# Antibody variants against a HicA family toxin

The target is a type II toxin-antitoxin system HicA family toxin from a Chloroflexota bacterium.

Target sequence: MPRRPRVTGRKVAKVLEKAGFILSRTRGSHHIYRHPESGRRVTVPVHRGRIIPPGTLANILRQAGLNWEDFEGLL

Starting Fv, numbered sequentially along each chain: VH: EVQLQESGPGLVQPSQSLSITCTVSGFSLSYYHVHWVRQSPGKGLEWLGVIGASGFKLYNAAFISRLSISKDNSKSQVFFKMNSLQTNDTAIYFCVRGVSLLDPISYWGQGTLVTVSA VL: DVLMTQTPLSLPVSLGDQASISCRSSQTLVSSDGKGYLEWYLQKPGQSPKLLIYKLSNRFSGVPDRFSGSGSGTDFTLKISRVEAADLGVYYCFQFRRKPFTFGGGTKLEIK

Structure prediction before any mutation:
């Protein structure tokens, strides 16, 4: 099984952009992304230098409709 | 209505650069990706690269040393530049709208024929 | 690069026939959750390719239900249950799982 990558919120945001998400708004450290075709919304906590916890990353991918293979392929 | 239209030079001499402008309407370049694909008798359909809504760029590794894609969102234009053309670069060049790198490319321009000949 | 091999190169048919076009990839195009990263296009003479099937088996808007896509792993099939004149042209498969994205070489559907 592929290992789960250790990534910052900034890297997660770049993957979401490649997956078609657009930054919609920012509330504090929370960056809210929207997909213009599917209507999905994903909230990404962005803190400089911090790695997203594995459970939070899994939840982000679920909200985005991305599997782990998609995520790794867009890194 | 979603439309893409390529405007290119038609004829290019070997070793020169190719520039094509893709003008889009019916959608915003701030929300969608634009891919470039070419079609030639020798190689068929080839994916060349993409410029994303955010401005990220990815190129087919076979072309990365001579290909540059850029855009101007306010003019609704995407720019394709490829250097050092040879005769086997003769092809119809298409710009194509996509939503993401994970979703189908669905709206194609009509294509512009580029012939590379002395 | 993922190699996409289409067979046959040319498929002569009579109107009303069933047609079956094969596409084989050098790497799996189906993820562990069952998503398929394969599309089918039809290009009629003088036209740009038009999307028929996306994500393995989903018909694009306006595509008749006589078109169906199927497959798994590395082997994929496009079927046309009753060929009509509007279906003639060159069919391409396309993968978008691995960069660079790649097309098959095409299958020409033509009248006997």

Every structure here is a prediction, and every statement about binding is inferred from those structures, with nothing measured.

## Near target H35, I22 and G73

Q: VH D103, in CDR-H3, only grazes target A19 and H35. What does D103N do?

A: Computed binding holds level, and the starting design remains the parent. The asparagine finds no lasting contact, so the negative charge seems to matter little in this setting.

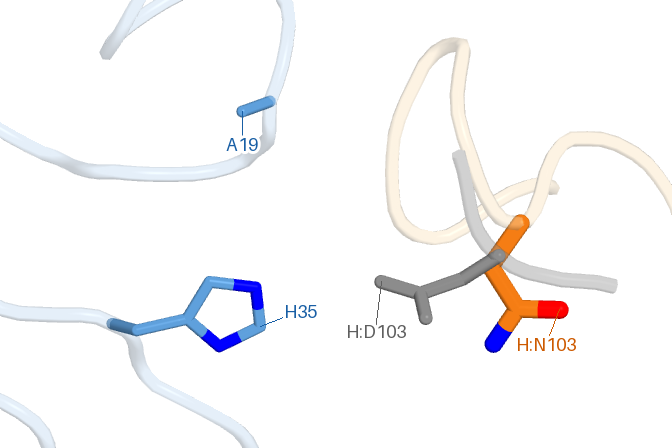
VH D103N near target A19 and H35, with the old side chain in gray, the new one in orange and target residues in blue. These views use one predicted model apiece and draw its polar contacts as dashes; the text counts only contacts that most of the models share.

Q: VH Y31, in CDR-H1, rests against target I22. How does Y31I fare?

A: It ranks better and becomes the parent. The isoleucine lies against target P36 instead, while VH H33 gains packing with target K18 and VH Y32 loses its packing with target E37. A compact hydrophobic side chain may suit the proline ring, though the neighbouring shifts could also contribute.

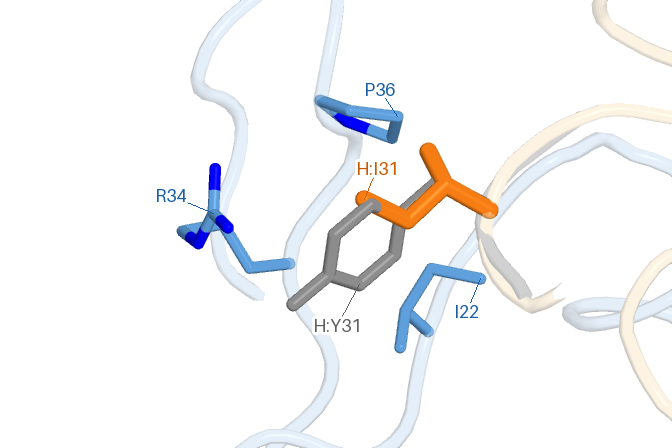
VH Y31I with target I22, R34 and P36.

Q: VL K99, in CDR-L3, hydrogen-bonds to the backbone of target G73. What follows from K99Y?

A: Computed binding goes down, so the lysine stays. The tyrosine merely brushes target G73 and L74. A flexible amine probably reaches the backbone carbonyl near this helix end in a way that a rigid ring cannot.

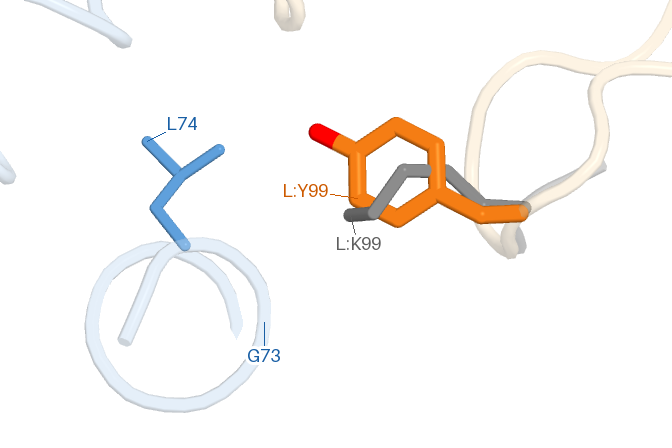
VL K99Y with target G73 and L74.

## The heavy-chain loops

Q: VH S54, in CDR-H2, both touches and hydrogen-bonds to target E17. What happens with S54T?

A: The ranking is much the same, and the parent is kept. Threonine still touches target E17 but loses the hydrogen bond, while VH Y32 regains packing with target E37. Either that bond is worth little or the changes offset each other.

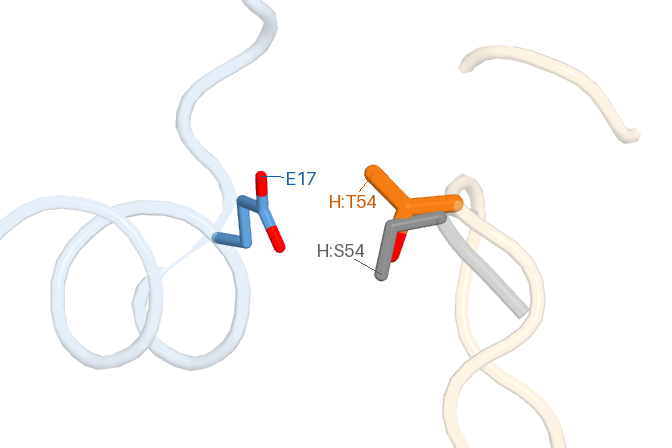
VH S54T beside target E17.

Q: VH Y32 hydrogen-bonds to target E37. What is the effect of Y32N?

A: Computed binding goes down sharply, and the mutation is dropped. Asparagine makes no stable contact, probably being too short to reach the glutamate. The packing of VH H33 with target K18 and a salt bridge from VL R97 to target E69 also vanish, although VL S31 now touches that glutamate. The tyrosine may help position the wider interface.

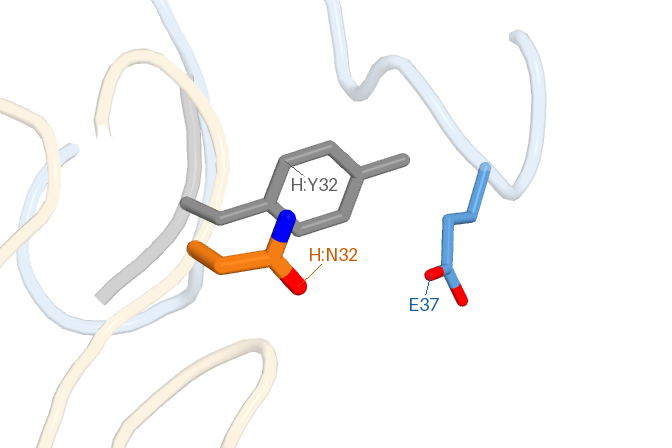
VH Y32N with target E37.

Q: VH S100, in CDR-H3, sits against target A19. How does S100W compare?

A: This variant ranks far worse and is discarded. The tryptophan lies against target L74 instead, and VH Y32 picks up packing with target E37. The space beside target A19 is likely too tight for an indole, forcing the binder to sit differently.

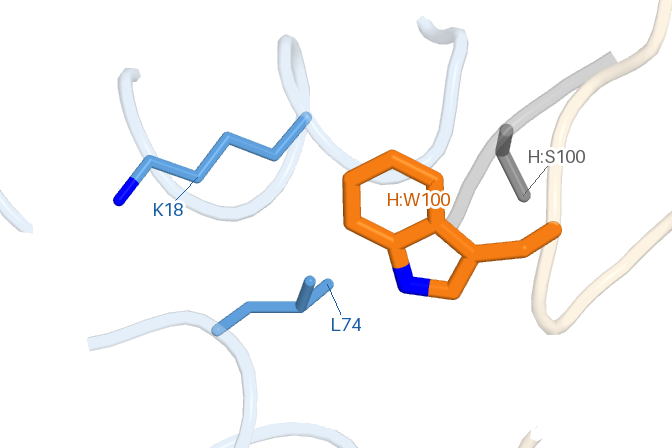
VH S100W with target K18 and L74, the old binder overlaid on the new pose.

Q: VH H33, in CDR-H1, leans on target K18. What comes of H33Q?

A: Computed binding goes up, making this the new parent. Glutamine hydrogen-bonds to the backbone of target K18, VH F56 gains contact with target E17, and VL D33 comes near the like-charged target E69. A slimmer, more flexible side chain may fit this helix end better than the histidine ring, whether or not the new bond is responsible.

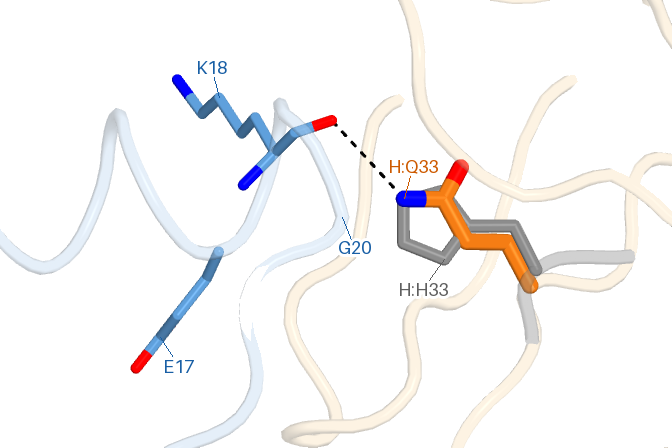
VH H33Q with target E17, K18 and G20.

Q: VH K57, in CDR-H2, has no lasting contact with the target. What does K57T change?

A: The ranking hardly moves, so the parent stands. Threonine is just as detached, as expected of a position outside the contact surface. VL D33 no longer sits close to target E69, with no evident benefit.

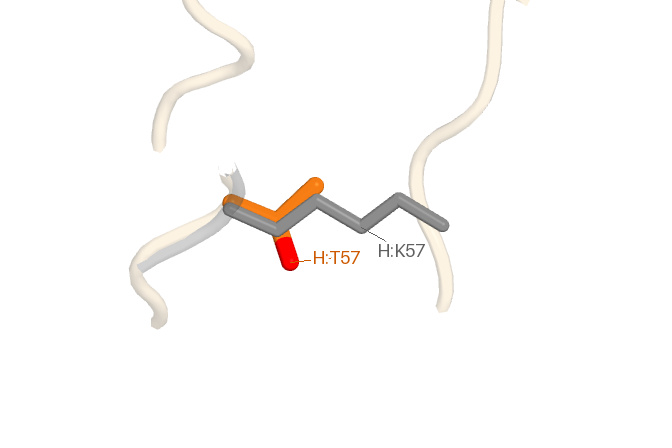
VH K57T, with no target residue near enough to be drawn.

Q: VH L102, in CDR-H3, nestles against target D70 and L74. What about L102W?

A: It ranks worse, and leucine is retained. The tryptophan leaves both partners for target A19. VH Q33 and S100 gain hydrogen bonds to the target backbone, but VH S54 loses packing with target E17. VL K99 also loses its bond to target G73 and nears the like-charged target K18. The indole seems too large for the leucine's place.

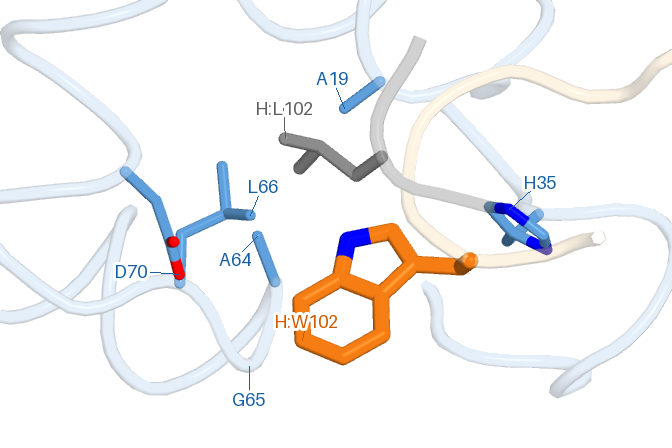
VH L102W with target A19, H35, L66, D70 and nearby residues, the old binder overlaid on the new pose.

## Around target E69, K18 and A19

Q: VL S32, in CDR-L1, hydrogen-bonds to target E69 through both backbone and side chain. How does S32H do?

A: Computed binding is essentially unchanged, and the parent stays. Histidine keeps the backbone bond and replaces the side-chain bond with packing against the same glutamate, apparently an even trade.

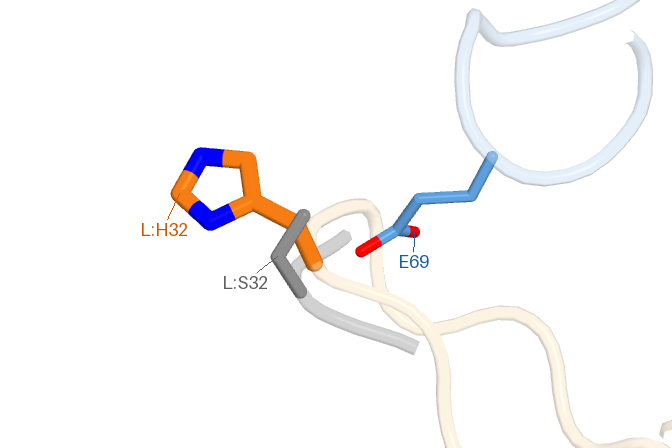
VL S32H beside target E69.

Q: VH L101, in CDR-H3, touches target K18 and L74 and forms a backbone-to-backbone hydrogen bond with that lysine. What does L101Y bring?

A: Computed binding goes down, so it is not carried forward. Tyrosine keeps contact with target L74 but loses both interactions with target K18. VH Q33 gains a bond to the backbone of target E17, while VH S54 stops packing on that residue. The longer ring probably pushes the loop out of its backbone pairing.

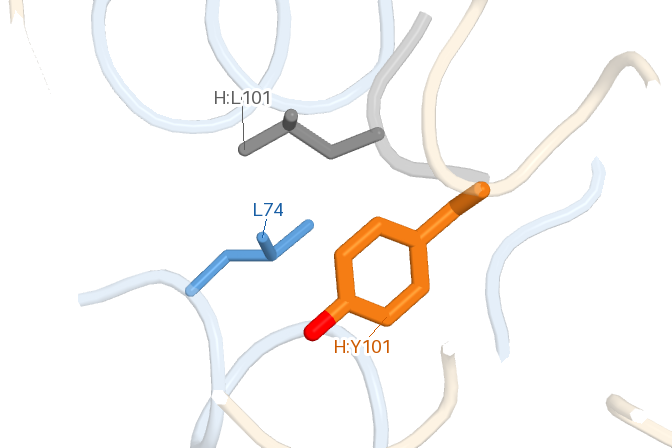
VH L101Y with target L74, the old binder overlaid on the new pose.

Q: VH S100 still lies against target A19. What is the result of S100G?

A: The variant ranks better and takes over as parent. Glycine only skims target K18, A19 and G20, so the new contacts are elsewhere: VH Y32 packs with target P36, VH Q33 bonds to the backbone of target E17, and VH R97 forms a salt bridge with target E37. VH F56 loses touch with target E17, and VL S32 loses its side-chain bond to target E69. Removing the side chain plausibly lets the loops settle closer, consistent with the cost of tryptophan here.

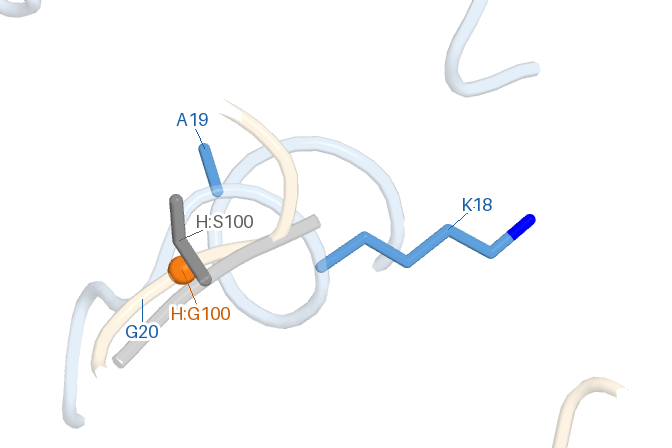
VH S100G with target K18, A19 and G20.

## Along target E17 to I22

Q: VH A53, in CDR-H2, makes only glancing contact with target I22. What happens with A53P?

A: It ranks about level with the parent, which is kept. Proline packs against target I22 and VL S32 recovers its side-chain bond to target E69, but VH Q33 loses its bond to target E17. The gains and the loss may cancel.

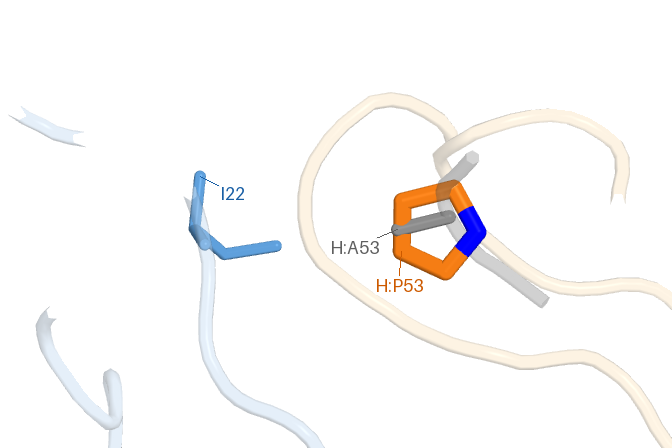
VH A53P beside target I22.

Q: VH Q33 now hydrogen-bonds to the backbone of target E17 and K18. How does Q33I fare?

A: Computed binding stays about where it was, and glutamine remains. Isoleucine has no stable target contact, so those bonds appear dispensable in this parent. The earlier gain from H33Q may owe more to removing histidine than to adding an amide.

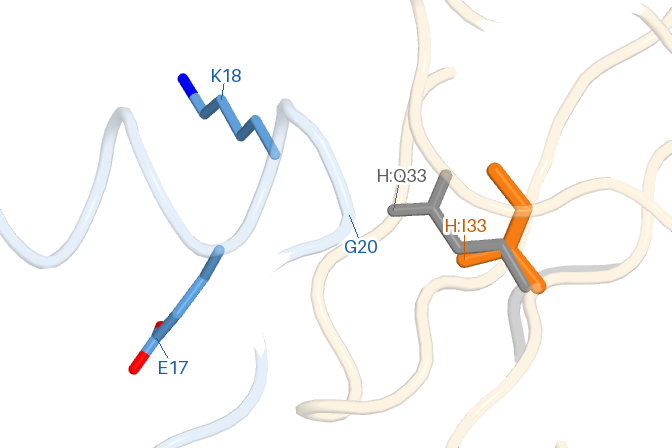
VH Q33I with target E17, K18 and G20.

## The acidic patch at target E69 and D70

Q: In the current parent, VL S32 bonds to target E69 through its backbone alone. What does S32H do in this setting?

A: Again the ranking is unmoved, and serine stays. Histidine keeps the backbone bond and adds a side-chain bond to the glutamate. Such a bond may gain little if it mostly replaces bonds to water.

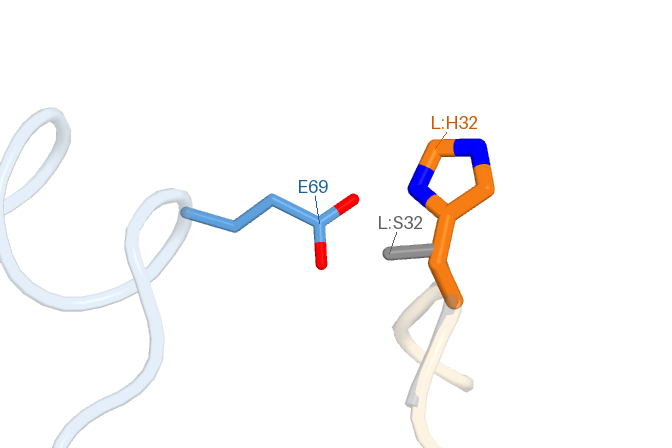
VL S32H in the current parent, with target E69.

Q: VL Y37, in CDR-L1, hydrogen-bonds to target D70. What follows from Y37F?

A: There is no clear change in computed binding, so the parent holds. Without the hydroxyl, the ring only grazes target D70. VL S31 loses its bond to target N67, VL D33 nears the like-charged target D70, and VL S32 gains a bond to target E69. The contacts do not explain why these losses cost so little.

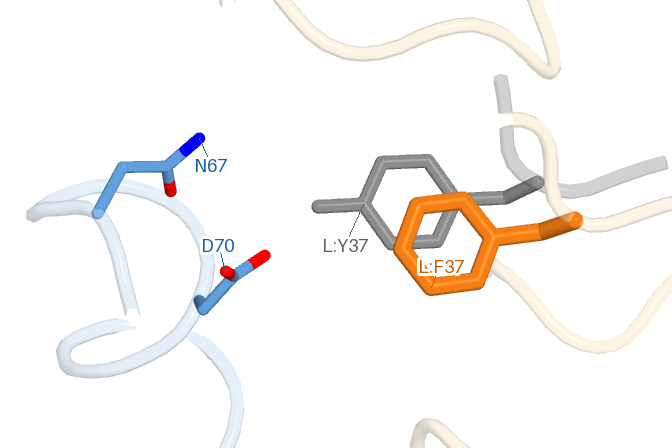
VL Y37F with target N67 and D70.

Q: VL S32 still has its backbone bond to target E69. How does S32L compare?

A: It ranks much like the parent and is not adopted. Leucine makes only faint contact with the glutamate, and even the backbone bond is gone. Together with the histidine variants, this suggests a permissive position.

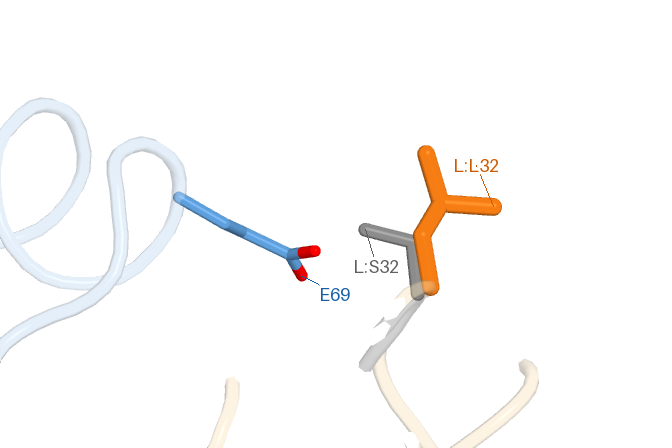
VL S32L beside target E69.

Q: VH L102 lies against target D70 and L74. What is the effect of L102F?

A: Computed binding is about equal, and the parent is unchanged. Phenylalanine keeps both partners, and VL S32 regains its side-chain bond to target E69. The site seems to have room for a phenyl ring, though not for the larger indole.

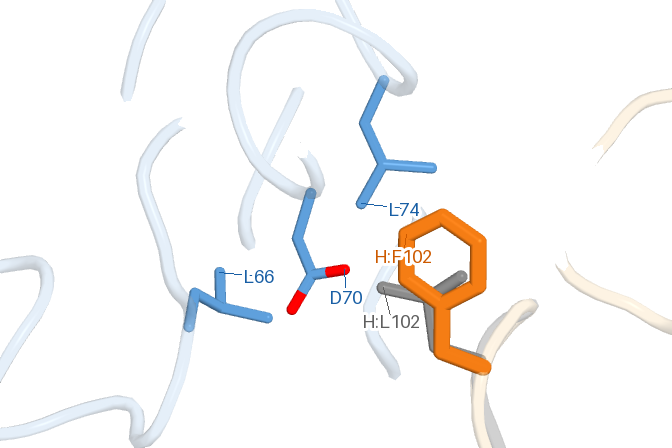
VH L102F with target L66, D70 and L74.

## The whole interface

The best design carries VH Y31I+H33Q+S100G. It ranks far better than the starting design, and its interface is predicted with confidence.

Final Fv: VH: EVQLQESGPGLVQPSQSLSITCTVSGFSLSIYQVHWVRQSPGKGLEWLGVIGASGFKLYNAAFISRLSISKDNSKSQVFFKMNSLQTNDTAIYFCVRGVGLLDPISYWGQGTLVTVSA VL: DVLMTQTPLSLPVSLGDQASISCRSSQTLVSSDGKGYLEWYLQKPGQSPKLLIYKLSNRFSGVPDRFSGSGSGTDFTLKISRVEAADLGVYYCFQFRRKPFTFGGGTKLEIK

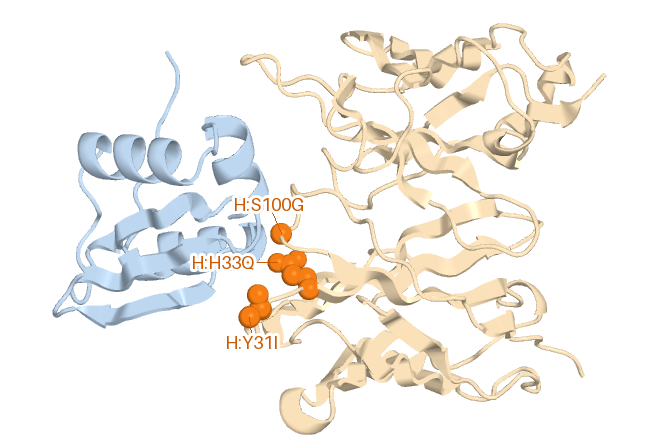
The final complex, with the target in pale blue, the binder in pale orange and the side chains that differ from the start as orange spheres.

## What this target wants from a binder

Against target K18, A19, D70 and L74, the predictions favor a closely fitting CDR-H3. That means glycine at VH 100, leucine at VH 101 with its backbone paired to target K18, and leucine or phenylalanine at VH 102.

At target P36 and E37, they favor a compact hydrophobic residue at VH 31 and tyrosine at VH 32, which both packs and hydrogen-bonds. At VH 33, glutamine ranks better than histidine, and isoleucine does about as well as glutamine.

On the light chain, they favor lysine at VL 99, reaching the backbone of target G73. Salt bridges from VH R97 to target E37, VL R97 to target E69 and VL K35 to target D70 complement the target's acidic residues in the final model, but no variant tests those positions directly. VH 53, 54, 57 and 103 and VL 32 and 37 tolerate the mutations tried, with no predicted gain.

The predictions argue against tryptophan at VH 100 or 102, tyrosine at VH 101 or VL 99, and shortening VH Y32 to asparagine. Overall, they favor side chains sized to let the heavy-chain loops lie close to the target over added bulk or extra hydrogen bonds at the edges.